Client: What is the target, and where is its site?

Consultant: It is a Barstar family protein from Halomonas, possibly a single domain of it. The site is a helical surface rich in acidic side chains, with a tryptophan and a histidine among them. Every structure and binding verdict here comes from computation, with no experimental measurement behind it.

Client: The target sequence is: MSIQLPQNGVYRLSAQAAESLDATVVPQVVVLNWHKLPVTQWSRDELLDGLARGLNFPDHFGHNWDAAWDCLTELTWQAGEHKIIVLPNTDQSSHDTQAMTTFLNLMGEACEHWKEQGQQLLVLIAWDEGSPVPEWLSGVPVLADE

My starting design, a 65-residue minibinder, is: SLTAAQALFMVQSLQRMVVRYKRQVEKAEGDEVYQAKVRGWLARAQERLVEYEVIYAAAKRREGQ

The predicted pose of the binder on its target:
């Protein structure tokens, strides 16, 4: 499977496609880092812990959204690097919608911050194919596949 | 063209960025180099917010809102 990465942003893709990302070929990218977040539930605490662990936030991380923003704006970049944050599929019937809305906004902010700095940041949200897209996710476009 | 929902997502992200950068400017008092850097981020975010507010209004009109 081969894909072209879009401009910085938050995108959704099927859970099946998300599971095959490690076999995906991305031409023209010199350094590609997949940051699959170690999240088992879409809750506030799991999302914050997932960011901290998946992106190696400092040990003194304050475990709140403002602290996460500070860390997201302090990411470091190798020349030509693309960073892709992946929120894996979980049991979507019991997720915290308020936390997810806040998380998605934070990811959008981070993508736009780094776009203005000339750095390539993508965030991919795995969503069950065939499941209705809730309103709070409707602003997140689908990642086009080949 | 962005849908109204997609444009709104961008507007909300940029609104939050402006709030965050304003707080960071205040916290950076005494660090002139860093404060100037964050003021630059703030100015760009405010500029982009105006642009996306226009995009959102246009998208709402196309969708009958």
């Amino acid at each position: 499977m081969s894909i072209q990465l879009p401009q910085n942003g938050v995108y959704r893709l099927s859970a099946q496609a998300a599971e095959s990302l490690d076999a995906t070929v991305v031409p023209q990218v010199v350094v590609l880092n997949w940051h699959k977040l170690p999240v088992t539930q879409w809750s506030r605490d799991e999302l914050l812990d997932g960011l901290a662990r998946g992106l190696n936030f400092p040990d003194h991380f304050g475990h709140n959204w403002d602290a996460a923003w500070d860390c997201l704006t302090e990411l470091t970049w190798q020349a030509g690097e693309h960073k892709i944050i992946v929120l894996p599929n979980t049991d979507q019937s019991s997720h915290d919608t308020q936390a997810m809305t806040t998380f998605l906004n934070l990811m959008g902010e981070a993508c736009e911050h780094w776009k203005e700095q000339g750095q390539q940041l993508l965030v991919l949200i795995a969503w069950d194919e065939g499941s209705p897209v809730p309103e709070w996710l409707s602003g997140v476009p689908v990642l086009a596949d080949e | 063209s962005l849908t109204a929902a997609q444009a709104l997502f961008m507007v909300q992200s940029l609104q939050r960025m402006v709030v965050r950068y304003k707080r960071q400017v205040e916290k950076a008092e005494g660090d002139e180099v860093y404060q100037a850097k964050v003021r630059g981020w703030l100015a760009r975010a405010q500029e982009r917010l105006v642009e996306y507010e226009v995009i959102y209004a246009a998208a709402k009109r196309r969708e009958g809102q």

How do they meet?

Consultant: In the model, the binder's helix 1 lies across target residues including D66, W69, E109, E112 and H113, while its helix 2 reaches H113 and E116. Each step makes one change to the binder and is compared with the running best, initially your starting design.

Client: R39E: keep or toss, binding-wise?

Consultant: Either; predicted binding is about the same. Binder position 39, on helix 2, has no steady contact with the target as arginine or glutamate, which probably explains why reversing its charge matters so little. The starting design remains the running best.

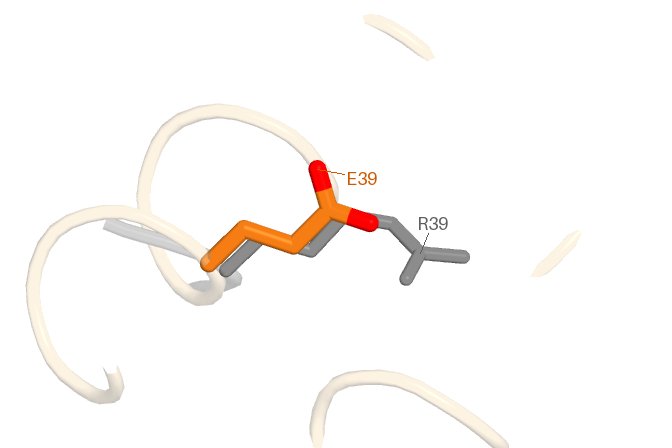
R39E, with no target residue near enough to draw; close-ups show the old side chain in gray, the new one in orange and target residues in blue. The close-ups each come from a single predicted structure, whose polar contacts are dashed; the discussion ignores those that don't recur across predictions.

Client: I'm worried V18I might wreck binding. Should I be?

Consultant: No, it is predicted to enhance it. Neither valine nor isoleucine at this helix 1 position steadily touches the target, so direct contact doesn't explain the gain. Elsewhere, binder M17, Y21 and R23 gain packing against target W69, H113 and D66 respectively, while binder Q6 and F9 lose some. The larger side chain may subtly alter how the helix sits. V18I joins the running best.

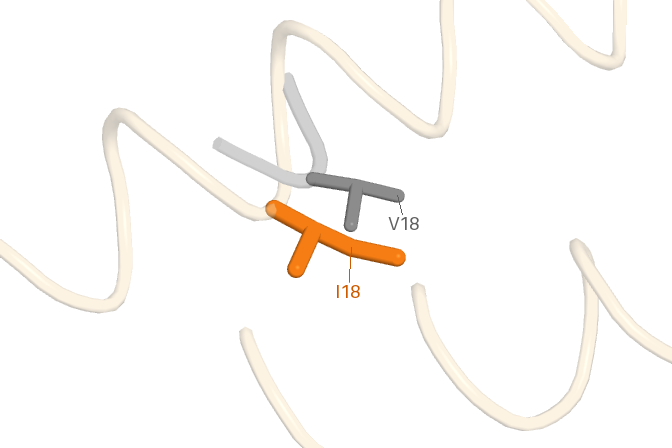
V18I, with no target residue close enough to be shown.

Client: Does Y34R weaken or strengthen binding to the target?

Consultant: It strengthens predicted binding. The tyrosine, on helix 2, only grazes target T73 and E74, whereas arginine forms a salt bridge with E74. A long, positive side chain seems to make use of an acid that tyrosine hardly engages. The running best now carries V18I/Y34R.

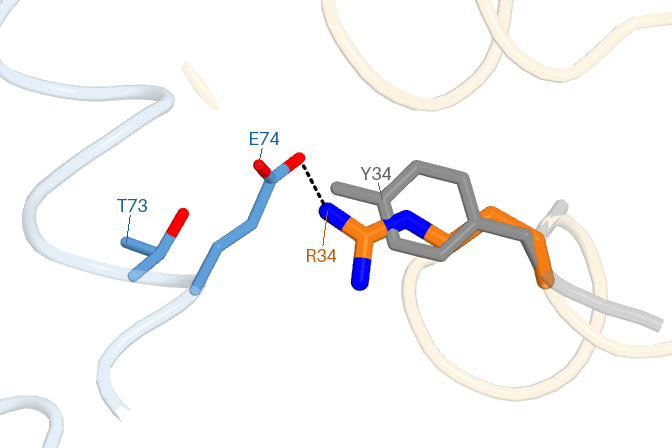
Y34R beside target T73 and E74.

Client: Is binding impaired by M17Q?

Consultant: Yes, in the prediction, so methionine stays. From helix 1 it packs against target W69, E109, E112 and H113. Glutamine retains W69 and hydrogen-bonds to the backbone of E109, but gives up the other packing. The polar bond apparently cannot replace a flexible, hydrophobic side chain filling that space.

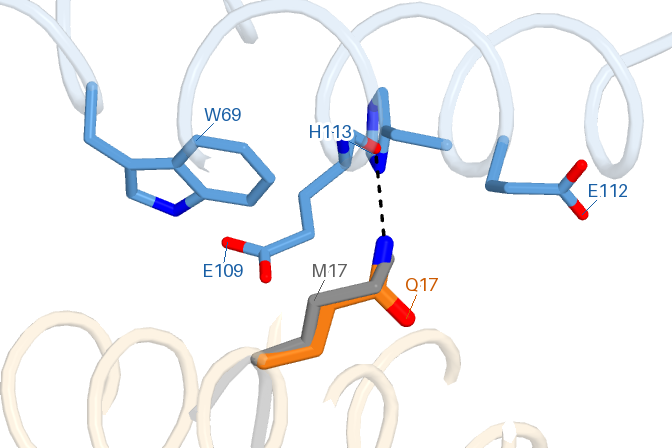
M17Q among target W69, E109, E112 and H113.

Client: Would R48L likely compromise the binder's hold on the target?

Consultant: Unlikely; the modelled hold stays about the same. This helix 2 arginine forms salt bridges with target E112 and E116. Leucine loses them but still packs against E116, suggesting that these charge pairs add little. With no gain, the running best keeps arginine.

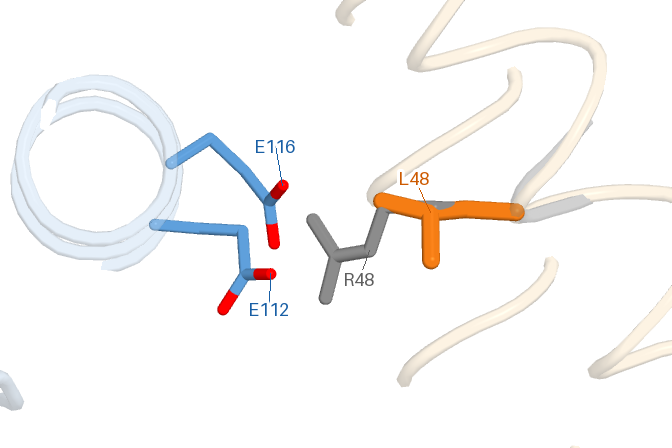
R48L next to target E112 and E116.

Client: Does binding survive K27D intact?

Consultant: Yes, essentially intact, as computed. On helix 1, lysine's salt bridge to target D70 gives way to an aspartate near that same acid. Like charges ought to repel, so the contacts don't explain the tolerance. The change is not carried forward.

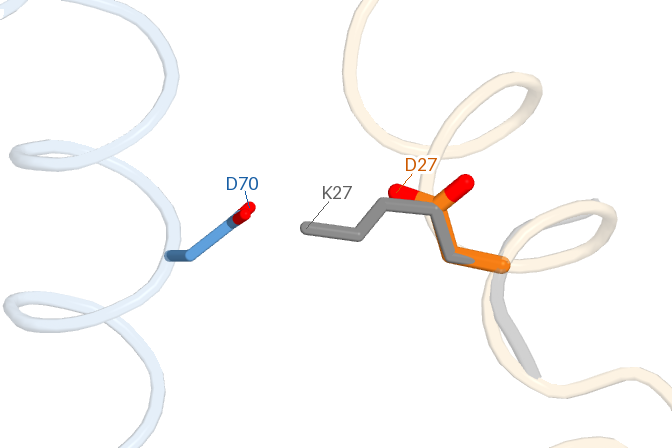
K27D near target D70.

Client: Keep or toss R23K, as far as binding goes?

Consultant: Either; binding is expected to be much the same. Arginine here on helix 1 packs against target D66 and pairs with both D66 and D70. Lysine retains only the D66 salt bridge, while binder Q24 gains packing on target W69. The extra contacts of arginine look dispensable, but the running best is unchanged.

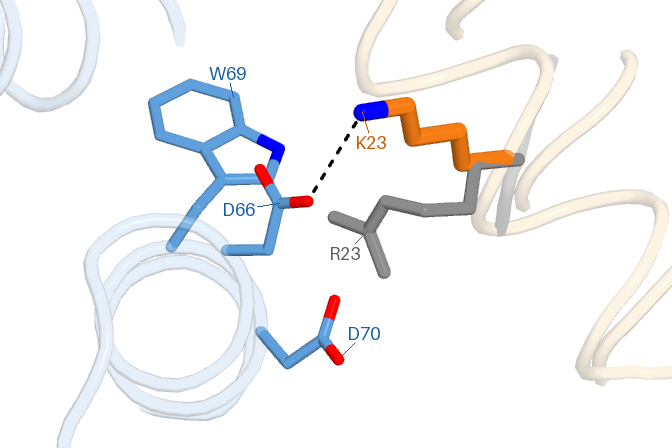
R23K with target D66, W69 and D70.

Client: I'm worried about what Y21Q does to binding. Should I be?

Consultant: Yes, binding is predicted to get much worse. The helix 1 tyrosine packs against target W69 and H113 and hydrogen-bonds to H113. Glutamine merely brushes W69, and binder S13, R16 and M17 also lose some packing. A small amide seems a poor substitute for a broad ring against those aromatic side chains. Tyrosine stays.

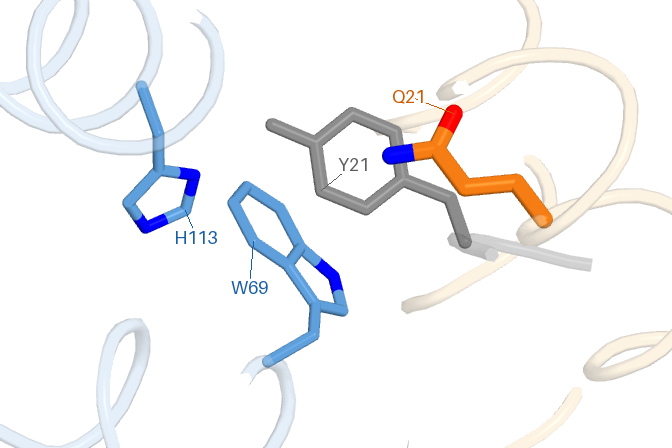
Y21Q beside target W69 and H113.

Client: Does Y21F strengthen binding or weaken it?

Consultant: It weakens predicted binding, though less than glutamine does, and is dropped. Phenylalanine preserves the packing on target W69 and H113 but lacks the hydroxyl that bonds to H113. Binder S13 and R44 lose packing too. The comparison suggests that both the ring and its hydroxyl contribute.

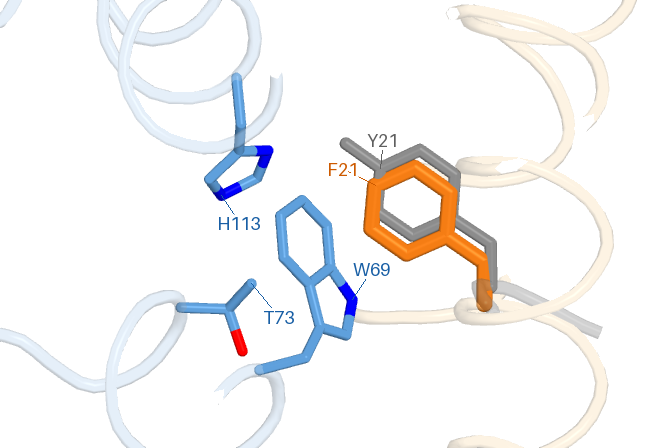
Y21F with target W69, T73 and H113.

Client: Does R44K impair binding?

Consultant: No, the model has it preserved. On helix 2, arginine both packs against target E116 and forms a salt bridge with it; lysine only packs. As at binder position 48, pairing with E116 seems optional. The running best stays as it is.

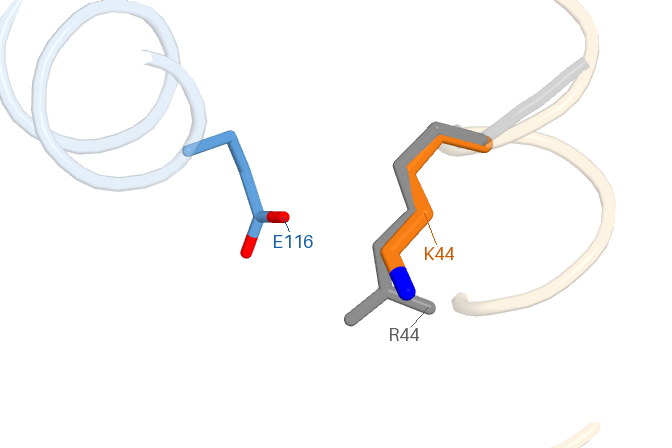
R44K next to target E116.

Client: Is R34M likely to compromise the hold on the target?

Consultant: Yes, the predicted hold loosens. Methionine is long but uncharged, so the salt bridge from helix 2 to target E74 disappears and no steady contact replaces it. Since tyrosine also does worse than arginine here, the positive charge probably matters. Arginine is retained.

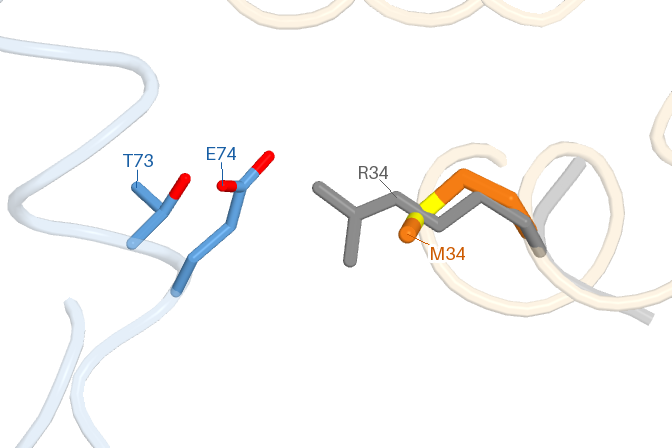
R34M near target T73 and E74.

Client: Does binding come through Q24E intact?

Consultant: No, it is predicted to weaken sharply. This helix 1 glutamine hydrogen-bonds to target W69, D70 and T73. Glutamate keeps only the W69 bond and puts a negative charge near D70. It has nearly the same shape but cannot donate hydrogen bonds, so lost bonding and repulsion may both contribute. Glutamine stays.

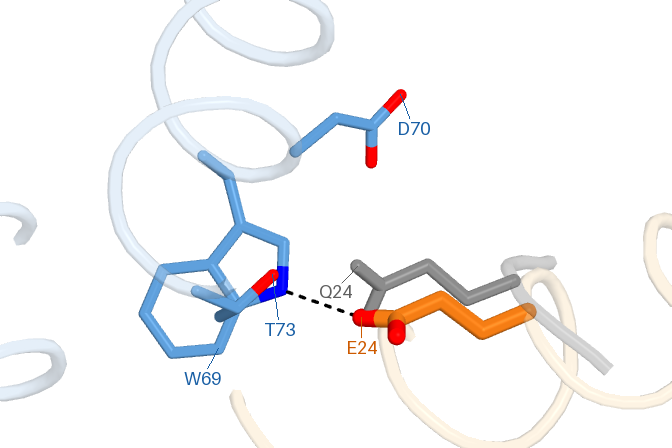
Q24E among target W69, D70 and T73.

Client: For binding, is Y21M one to keep or toss?

Consultant: Toss; computed binding worsens. Methionine packs against target W69 but loses all of tyrosine's contact with H113. Binder R20 and Q24 pick up packing on target L106 and W69 respectively, without making up the difference. Hydrophobic bulk alone appears insufficient here.

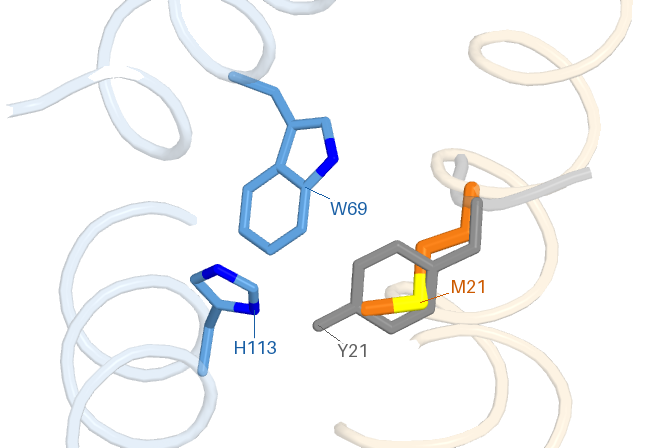
Y21M beside target W69 and H113.

Client: Should I worry that S13L might wreck binding?

Consultant: No, it seems to leave predicted binding alone. Serine on helix 1 packs against target E109, and leucine reaches E112 as well. Binder R20 and Q24 gain packing while binder M10, M17 and R44 lose some, so the gains and losses may cancel. The running best keeps serine.

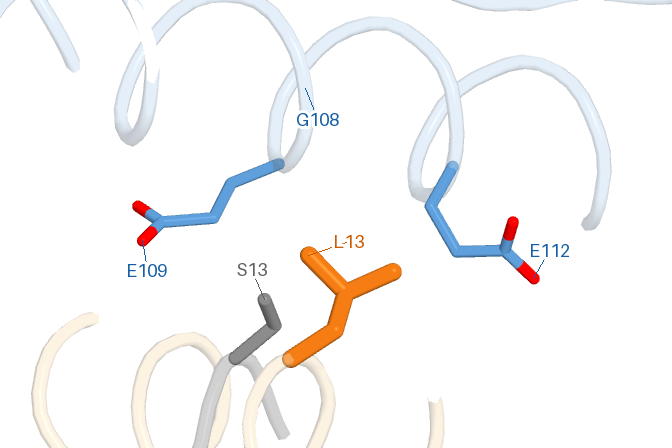
S13L with target G108, E109 and E112.

Client: Does R20E weaken or strengthen binding?

Consultant: It greatly weakens predicted binding. The helix 1 arginine lies against target W69 and forms a salt bridge with E109. With glutamate, the model cannot place the binder reliably, so its new contacts are unknown. A plausible cause is replacing that bridge with a negative charge amid the target's acids. The change is discarded.

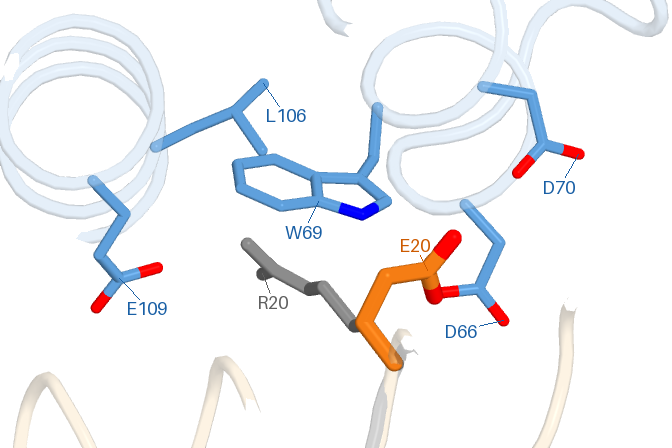
R20E, with the variant laid onto the earlier design's pose, near target D66, W69, D70, L106 and E109.

Client: Is binding impaired by Q24L?

Consultant: Yes, severely, according to the prediction. Leucine cannot make glutamine's hydrogen bonds to target W69, D70 and T73, and hardly reaches W69. New contacts between binder W41 and target Q117 do not compensate. Because a neutral replacement fares badly too, as glutamate does, the hydrogen bonds themselves look important. Glutamine remains.

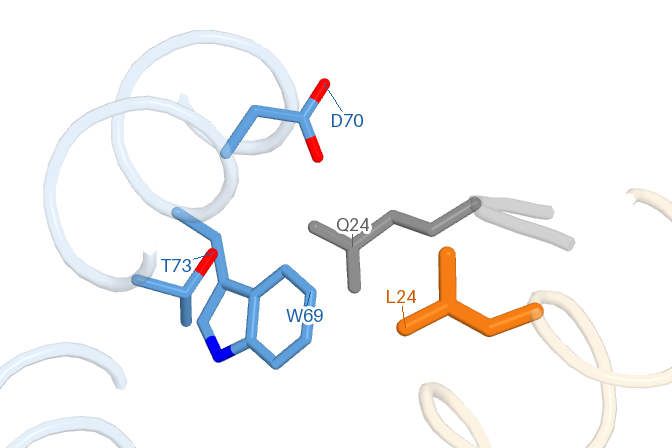
Q24L beside target W69, D70 and T73.

Client: Would M10K be likely to loosen the binder's hold?

Consultant: Unlikely; the hold is expected to stay about level. On helix 1, methionine's packing against target E112 becomes a lysine salt bridge. Binder S13 gains a hydrogen bond to target E109, while binder M17 loses its packing on E112. It looks like an even trade, and the running best is unchanged.

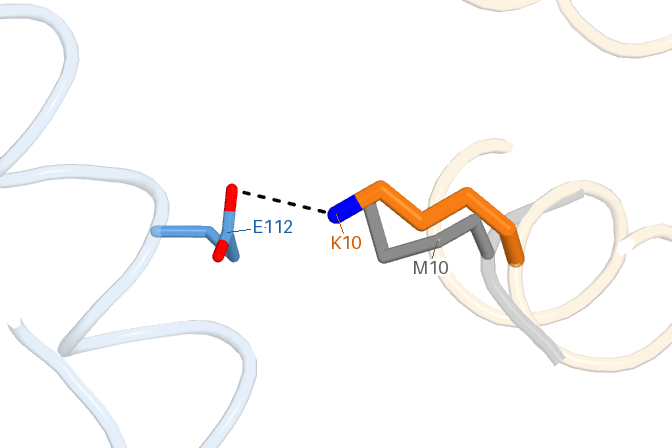
M10K next to target E112.

Client: Does binding survive R16L intact?

Consultant: No, it weakens in the model. Leucine on helix 1 still packs against target N105 and E109 but loses arginine's salt bridge to E109. Contacts also shift: binder A5, Q6 and F9 gain packing, while binder Y21 stops packing on target H113 and binder Q24 loses its bond to target D70. The bridge may help keep the helix seated, and arginine stays.

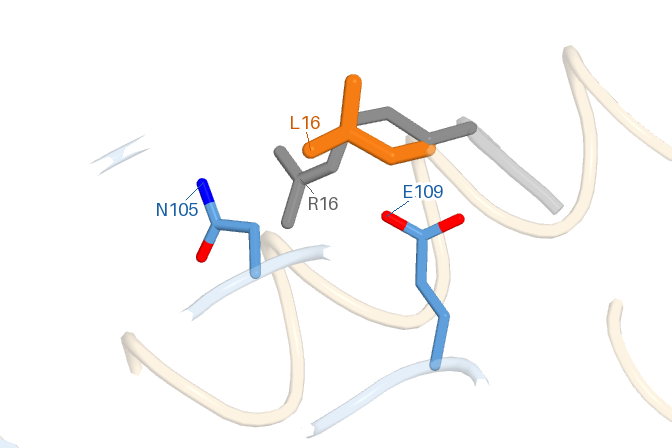
R16L with target N105 and E109.

Client: Y21E: keep or toss, binding-wise?

Consultant: Toss; predicted binding is far worse. Glutamate still hydrogen-bonds to target H113 but loses the packing on both W69 and H113, and binder Q24 loses its bonds to target W69, D70 and T73. A hydrogen bond without the ring seems inadequate, which fits the polar replacements here faring worse than phenylalanine or methionine.

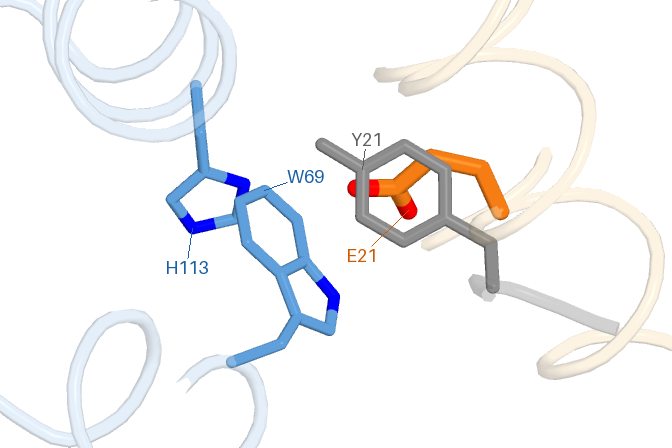
Y21E beside target W69 and H113.

Client: Which design is best overall?

Consultant: The one carrying V18I/Y34R, which is predicted to bind far better than the start, with a confidently modelled interface.

Its sequence is: SLTAAQALFMVQSLQRMIVRYKRQVEKAEGDEVRQAKVRGWLARAQERLVEYEVIYAAAKRREGQ

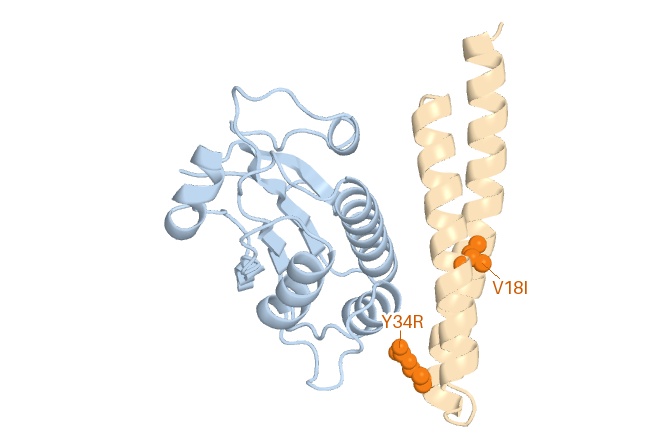
The whole final complex, with the target in pale blue, the binder in pale orange and the V18I/Y34R side chains as orange spheres.

Client: So what does this target want from a binder?

Consultant: The predictions favor a helix 1 that covers target W69 and H113 while engaging the surrounding acids. At binder position 21 they favor tyrosine, which supplies both ring packing and a hydrogen bond. Position 17 suits hydrophobic methionine, and position 24 suits glutamine, whose neutral amide bonds to target W69, D70 and T73.

They also favor arginines at binder positions 16 and 20, paired with target E109, and at 34, paired with target E74. Isoleucine is preferred over valine at binder position 18, apparently for indirect reasons. Other salt bridges seem to count for less: binder positions 23, 27, 44 and 48 each give up some pairing with little predicted effect, and positions 10, 13 and 39 tolerate the changes tried.

The changes to avoid, on these predictions, are an acid at binder position 20, 21 or 24, loss of the ring or hydroxyl at 21, leucine in place of the amide at 24, glutamine in place of methionine at 17, and loss of the positive charge at 16 or 34.